The target is a bacterial type II toxin-antitoxin system mRNA interferase toxin of the RelE/StbE family.

Target sequence: MVLFLTKTFQKNFQKLPKNIQTKVENSLRKIHLNPYTGKKLLGELEGEFSFRLGKYRIIYFIYREKNIWIETVRHRKDVYKKK

Starting binder: QTKLLAFRVPASGGNFGDFYIVTTTDKDPKDLTDEEIKEIFKEALEAIKDVAEDEEENAEEILKKFKEELLNSFKQQFPGRESLLKELEKLKNQ

The two are predicted to dock like this:
Amino acid sequence: MVLFLTKTFQKNFQKLPKNIQTKVENSLRKIHLNPYTGKKLLGELEGEFSFRLGKYRIIYFIYREKNIWIETVRHRKDVYKKK
Amino acid sequence: QTKLLAFRVPASGGNFGDFYIVTTTDKDPKDLTDEEIKEIFKEALEAIKDVAEDEEENAEEILKKFKEELLNSFKQQFPGRESLLKELEKLKNQ
């Protein structure tokens, strides 16, 4: 089982402070070990998961029950952005 | 301790842009054996096969390009391991 990192995630990750980047990497290791550790989302984001990292959220989904797509990392305030 | 290994797969057509395939290891990359790297490569091959299957009419062409880019990424990550890289190329061509 592997993680797939999207281009969007990579761009968002690069903008994070270095100490947060390290914490995101640790979070990816936890998601890789157990992809169901995040919170399953409802509504418009149904089928996606959110892993909480302080003020940040890692949004991902599980493809065909074995491949994990890390879509983005964003500040919790940006989860509700309309653009 | 546990480290992330990432292998870039550039956009090769289909419904996917550039992506990275990432796995974990308890070793520094320099300390990985040929056998460990071959297992990682096989796991990555299985993952890209799953992705390519969803492309329907272009699956074979997309998979071929994904396999080539995956091998190129391994060559960049593990340079100078010529015997290993020949074995990976054989696995790619299956």

All structures and binding changes here come from computer prediction, and none has been measured.

After F16→M + F19→M + T23→I + A47→Y, the binder is predicted to lose affinity relative to the starting design. Originally, its F16 and F19 lie against the target's W69, its F19 and A47 meet the target's F4, and its T23 sits at the fringe. The variant has no reliable docked position. Losing aromatic rings could loosen this hydrophobic patch, and tyrosine could crowd it, but the effects can't be separated.

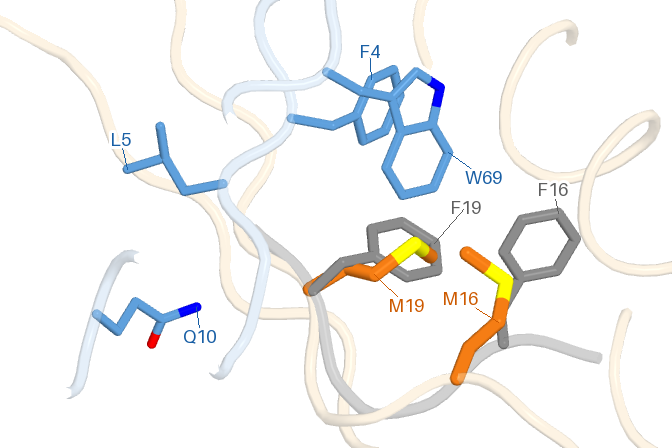
F19→M and F16→M near the target's F4 and W69, with old side chains in gray, new ones in orange and target residues in blue. Dashes in these pictures mark polar contacts in a single prediction; the discussion ignores those that don't recur across predictions.

My read on L4→Q: a loss in predicted affinity. The binder's L4, on its first strand, rests against E25, L28 and R29 of a target helix. Leucine suits the target's L28 and the hydrocarbon stems of its charged neighbors. Glutamine puts a polar amide there, which may be why the model no longer places the binder with confidence.

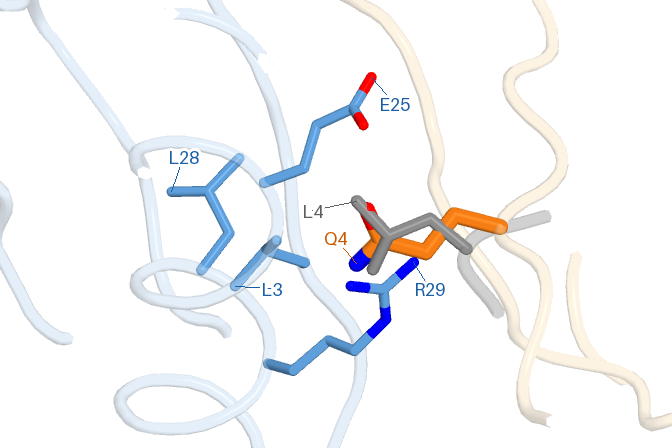
L4→Q beside the target's E25, L28 and R29.

As for I21→A, the binder is predicted to hold the target about as tightly as before. Its I21, on the second strand, contacts the target's V2 and F4, while the alanine meets the target's L5 in a different binding arrangement. That shift makes the tie hard to interpret, and the starting sequence remains the working design.

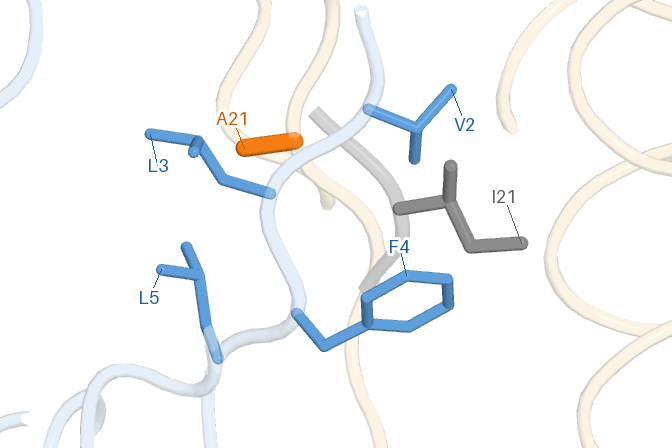
I21→A alongside target residues V2 through L5.

Carrying L4→K + F16→Y + T23→S + E53→D, the binder is expected to attach less firmly. Lysine puts a charge where leucine met the target's L28, tyrosine adds a hydroxyl near the target's W69, and aspartate shortens the side chain that formed a salt bridge with the target's R64. Serine replaces a residue that only grazed the target. No dependable complex emerges, so the cause stays open.

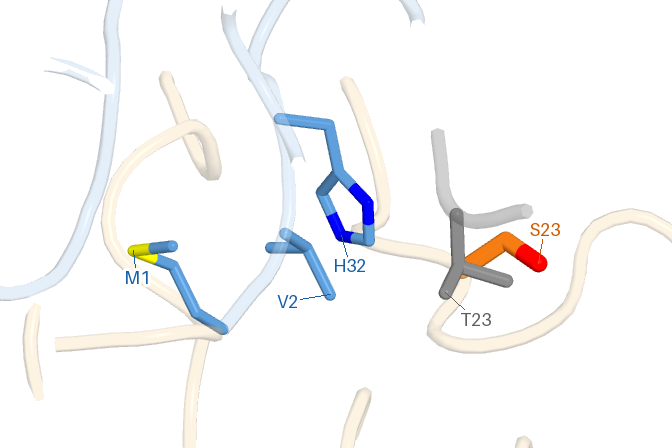
T23→S near the target's M1, V2 and H32, with the variant laid onto the earlier design's pose.

The L4→H variant is predicted to bind worse. Histidine replaces the leucine against the target's E25, L28 and R29 with a flat, polar ring, and the docking again becomes uncertain. Together with the glutamine result, this suggests that the spot prefers a nonpolar side chain of leucine's shape.

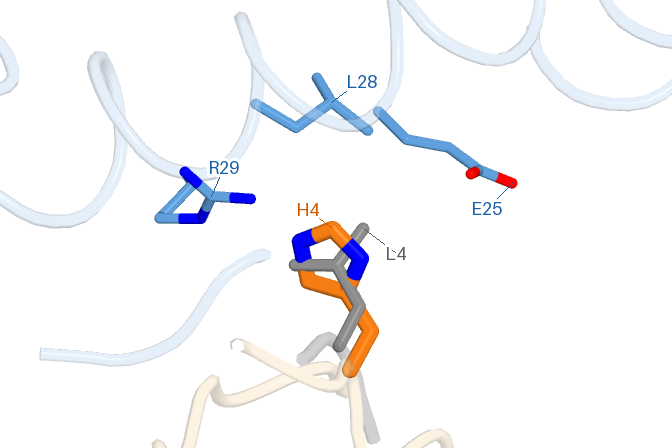
L4→H beside the target's E25, L28 and R29.

After V22→Y + T24→L + E43→R + E53→D, the model predicts lower affinity than for the working design. The binder's V22 pairs with the target's L3 through a backbone hydrogen bond, and tyrosine adds considerable bulk at that seam. Leucine can't reproduce the hydrogen bond from the binder's T24 to the target's H32, and arginine reverses the charge of a residue that bonded to the target's M1 backbone. With aspartate also shortening the reach toward R64, there are several suspects and no trustworthy structure to decide among them.

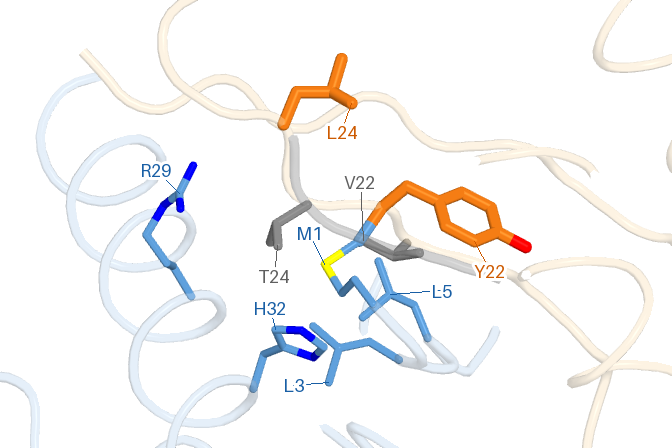
V22→Y and T24→L near the target's L3, L5, R29 and H32.

Here's my read on V22→A: a large gain in predicted affinity. Alanine keeps the backbone hydrogen bond to the target's L3 and the contact with L5, but gives up valine's packing against L3. Nearby, the binder's L4 gains a backbone hydrogen bond to the target's E25, and its T24 settles against R29 while losing the bond to H32. A smaller side chain may let the binder seat more comfortably against both the target's strand and its helix. This becomes the working design.

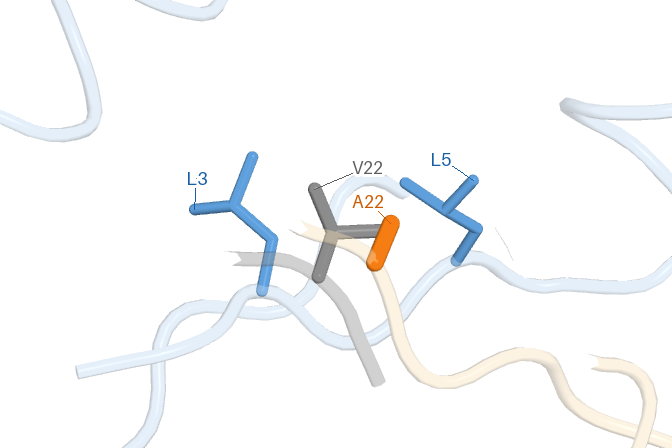
V22→A next to the target's L3 and L5.

With D28→E, predicted binding is just like that of the working design. This binder loop residue has no lasting contact with the target in either form, and the charge is unchanged. The aspartate stays.

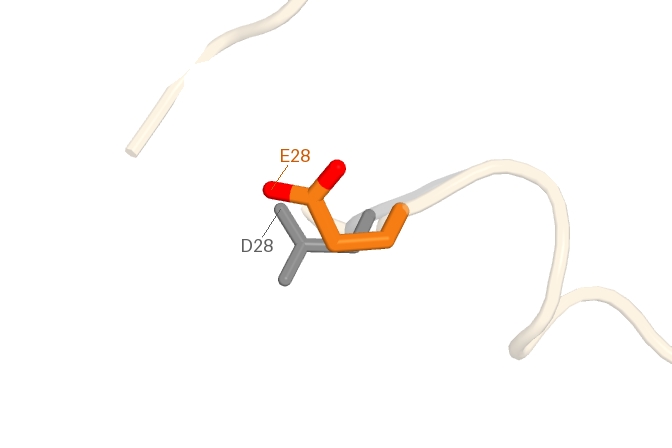
D28→E, with no target residue close enough to be drawn.

Carrying P10→K + Y20→W + I21→A + R81→K, the binder is predicted to attach more firmly. Tryptophan keeps tyrosine's backbone hydrogen bond to the target's L5 and its contacts with L5 and Q10, and the larger ring also covers T6 and K7. The binder's A21 still touches the target's F4, its I48 now does too, and its T24 regains the bond to H32.

Both new lysines sit in loops with no steady hold on the target. The broader ring is a plausible source of the gain, though this variant doesn't isolate it. All four substitutions enter the working design.

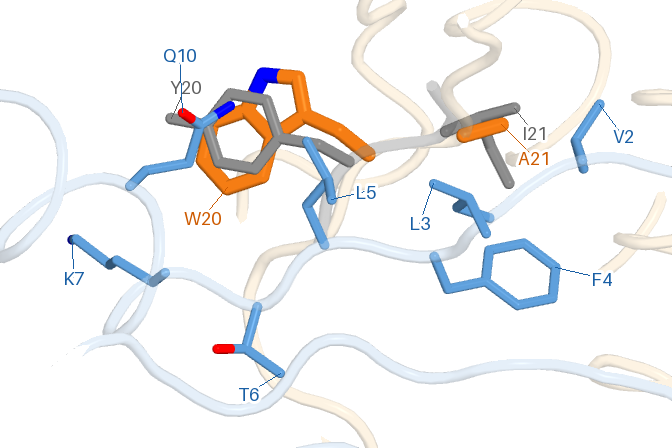
Y20→W and I21→A along target residues V2 through K7 and Q10.

So here's the deal with A21→T + T24→I + A47→I + D50→N: it is predicted to bind far worse. At binder position 24, isoleucine adds contacts with the target's M1 and L3 but forfeits threonine's hydrogen bonds to R29 and H32. Asparagine at 50 trades a salt bridge with the target's K66 for a hydrogen bond to N67. Threonine at 21 only brushes the target's strand, while isoleucine at 47 reaches V2 as well as F4. Lost polar partners or added bulk could each be responsible.

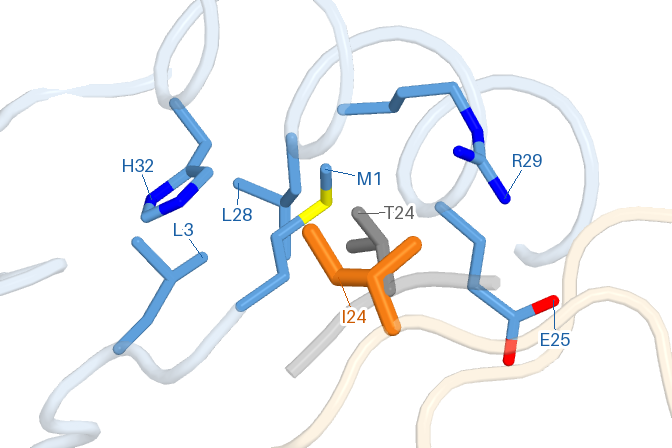
T24→I among the target's M1, L3, L28, R29 and H32.

After G14→S + W20→Y + T25→I + I48→L, predicted affinity falls below that of the working design. Going back to tyrosine uncovers the target's T6 and K7, and leucine at binder position 48 makes only marginal contact with the target's F4. Neither the new serine nor the new isoleucine engages the target. The result fits a preference for tryptophan at 20, although the other changes may contribute.

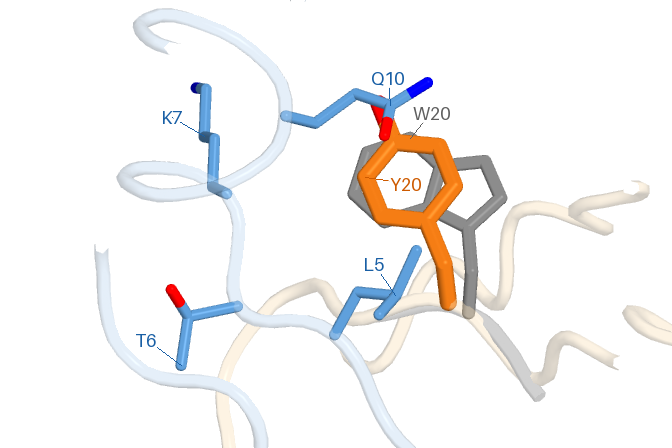
W20→Y beside the target's L5, T6, K7 and Q10.

My read on F19→A is a large loss in predicted affinity. The binder's phenylalanine spans the target's F4 and W69, whereas alanine reaches only W69. The neighboring W20 also loses its packing against the target's L5 and T6, and the binder's L4 loses its bond to E25. The binder's F16 comes into contact with W69, evidently without making up the difference. The ring at 19 seems both to fill an aromatic patch and to steady the strand around it.

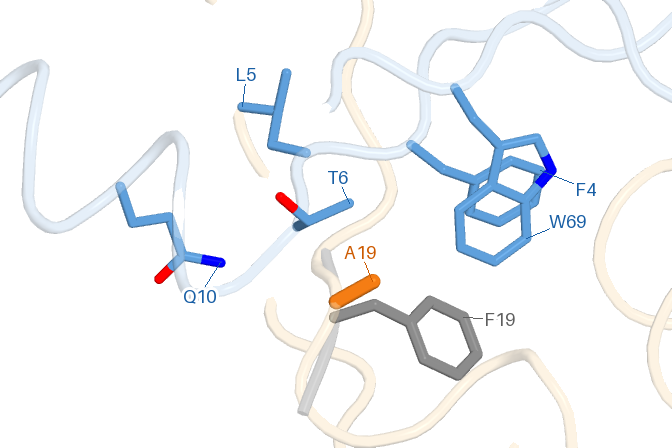
F19→A near the target's F4 and W69.

As for L4→Y + F19→Y + A22→K + D54→E, the binder is predicted to hold the target much more loosely. It docks differently, with the new residues at 4, 19 and 54 all out of steady contact. Lysine at 22 meets the target's Q10, and the backbone pairing with L3 is gone. A long, charged side chain at a seam that favored alanine is one possible cause, but every substitution here disturbs an established contact.

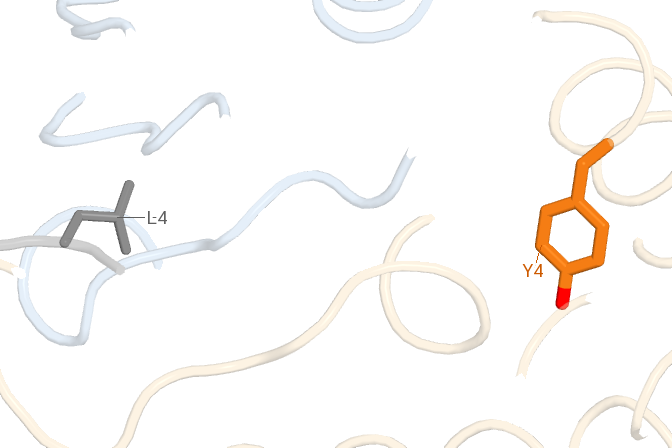
L4→Y with the old binder laid onto the new pose, and no target residue close enough to be drawn.

Carrying A44→G, the binder is expected to attach less firmly. Both residues only skim the target's V2 from the binder's first helix. The losses appear elsewhere: the binder's A21 and I48 leave the target's F4, and its D18 leaves K7. Glycine removes a methyl group and tends to destabilize helices, so it may weaken the support behind these contacts.

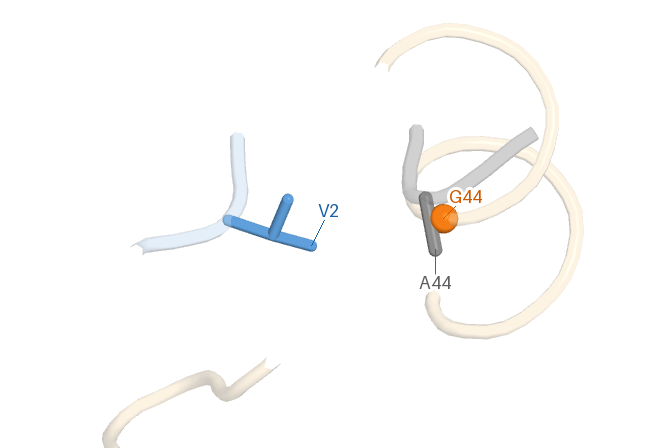
A44→G near the target's V2.

The A44→I variant is predicted to bind better. Isoleucine makes solid contact with the target's V2, which the binder's A47 now touches too. Farther along the helix, the binder's D50 gains a backbone hydrogen bond and packing with the target's Y63, though its I48 and D54 give up some packing. The order of glycine, alanine and isoleucine suggests there was room here for more hydrophobic bulk. I44 joins the working design.

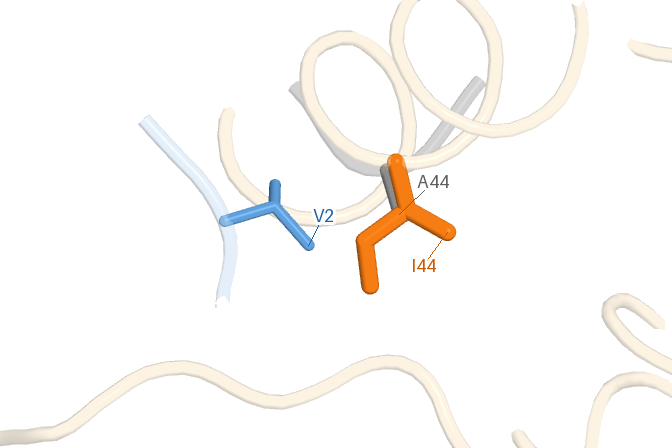
A44→I next to the target's V2.

After D26→E, predicted affinity is on a par with the working design. Either acid forms a salt bridge from this binder loop to the target's R29, so the flexible arginine apparently accommodates both lengths. The aspartate is kept.

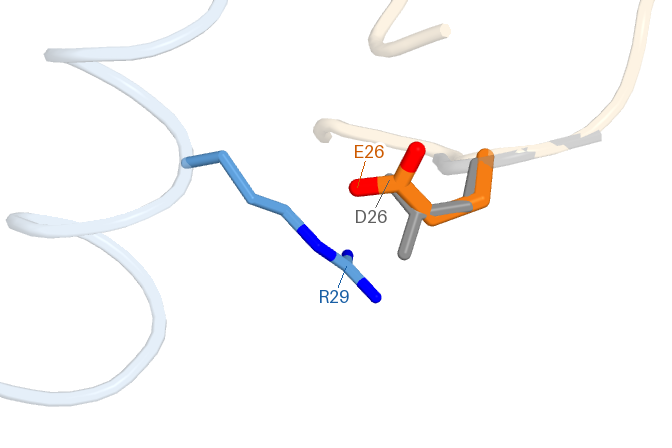
D26→E beside the target's R29.

Here's my read on A47→M: a large drop in predicted affinity. Methionine keeps alanine's contacts with the target's V2 and F4 and extends to N67. However, the binder's T24 loses its hydrogen bond to H32 and its backbone bond to R29, and its D50 loses the backbone bond to Y63. The longer side chain may wedge the helix out of position. Tyrosine and isoleucine at 47 also appeared in weaker variants, though never alone.

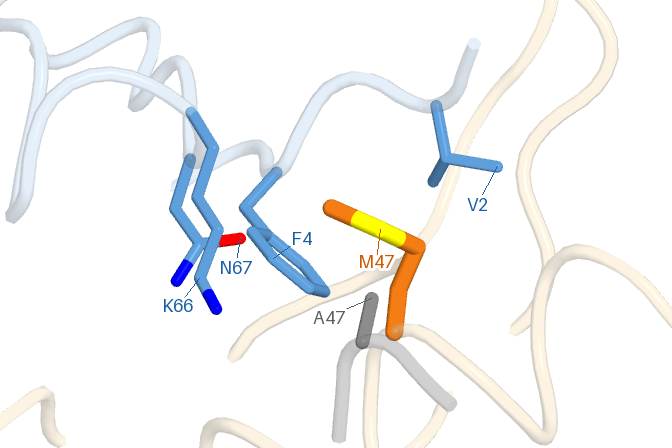
A47→M among the target's V2, F4, K66 and N67.

With K3→R, the binder is predicted to grip the target about as well as the working design does. Both positively charged side chains stay at the edge of the target's E25. The binder's F16 picks up a contact with the target's W69 without apparent benefit, and the lysine stays.

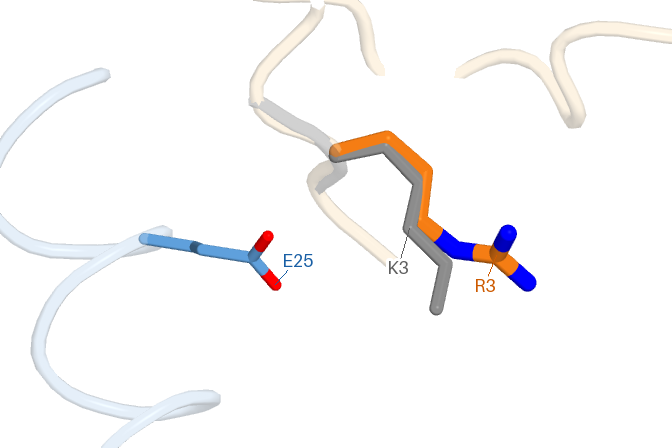
K3→R near the target's E25.

The best design overall carries P10→K + Y20→W + I21→A + V22→A + A44→I + R81→K. It has a confidently modelled interface and is predicted to bind far better than the starting design.

Final binder: QTKLLAFRVKASGGNFGDFWAATTTDKDPKDLTDEEIKEIFKEILEAIKDVAEDEEENAEEILKKFKEELLNSFKQQFPGKESLLKELEKLKNQ

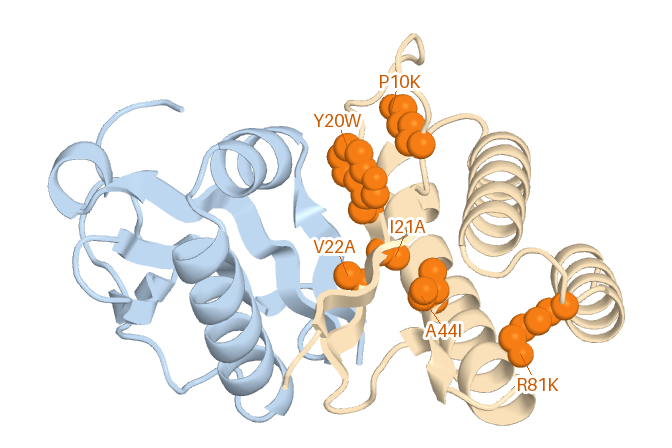
The whole final complex, with the target in pale blue, the binder in pale orange and side chains that differ from the start as orange spheres.

For this target, the predictions favor a binder strand that pairs backbone to backbone with the target's L3 and L5, through binder positions 22 and 20. Position 22 does best small, and position 20 appears to benefit from a tryptophan reaching the target's T6 and K7. Around that seam, the favored binder residues are phenylalanine at 19 against the target's F4 and W69, leucine at 4 against L28, isoleucine at 44 against V2, and a compact alanine at 47.

Polar contacts border this core. The best design keeps T24 bonded to the target's R29 and H32, an acid at 26 facing R29, and D50, E53 and D54 facing R64 and K66, although only position 26 was varied alone. The predictions argue against polar side chains at binder position 4, stripping the ring from 19, glycine at 44, and extra bulk at 22 or 47.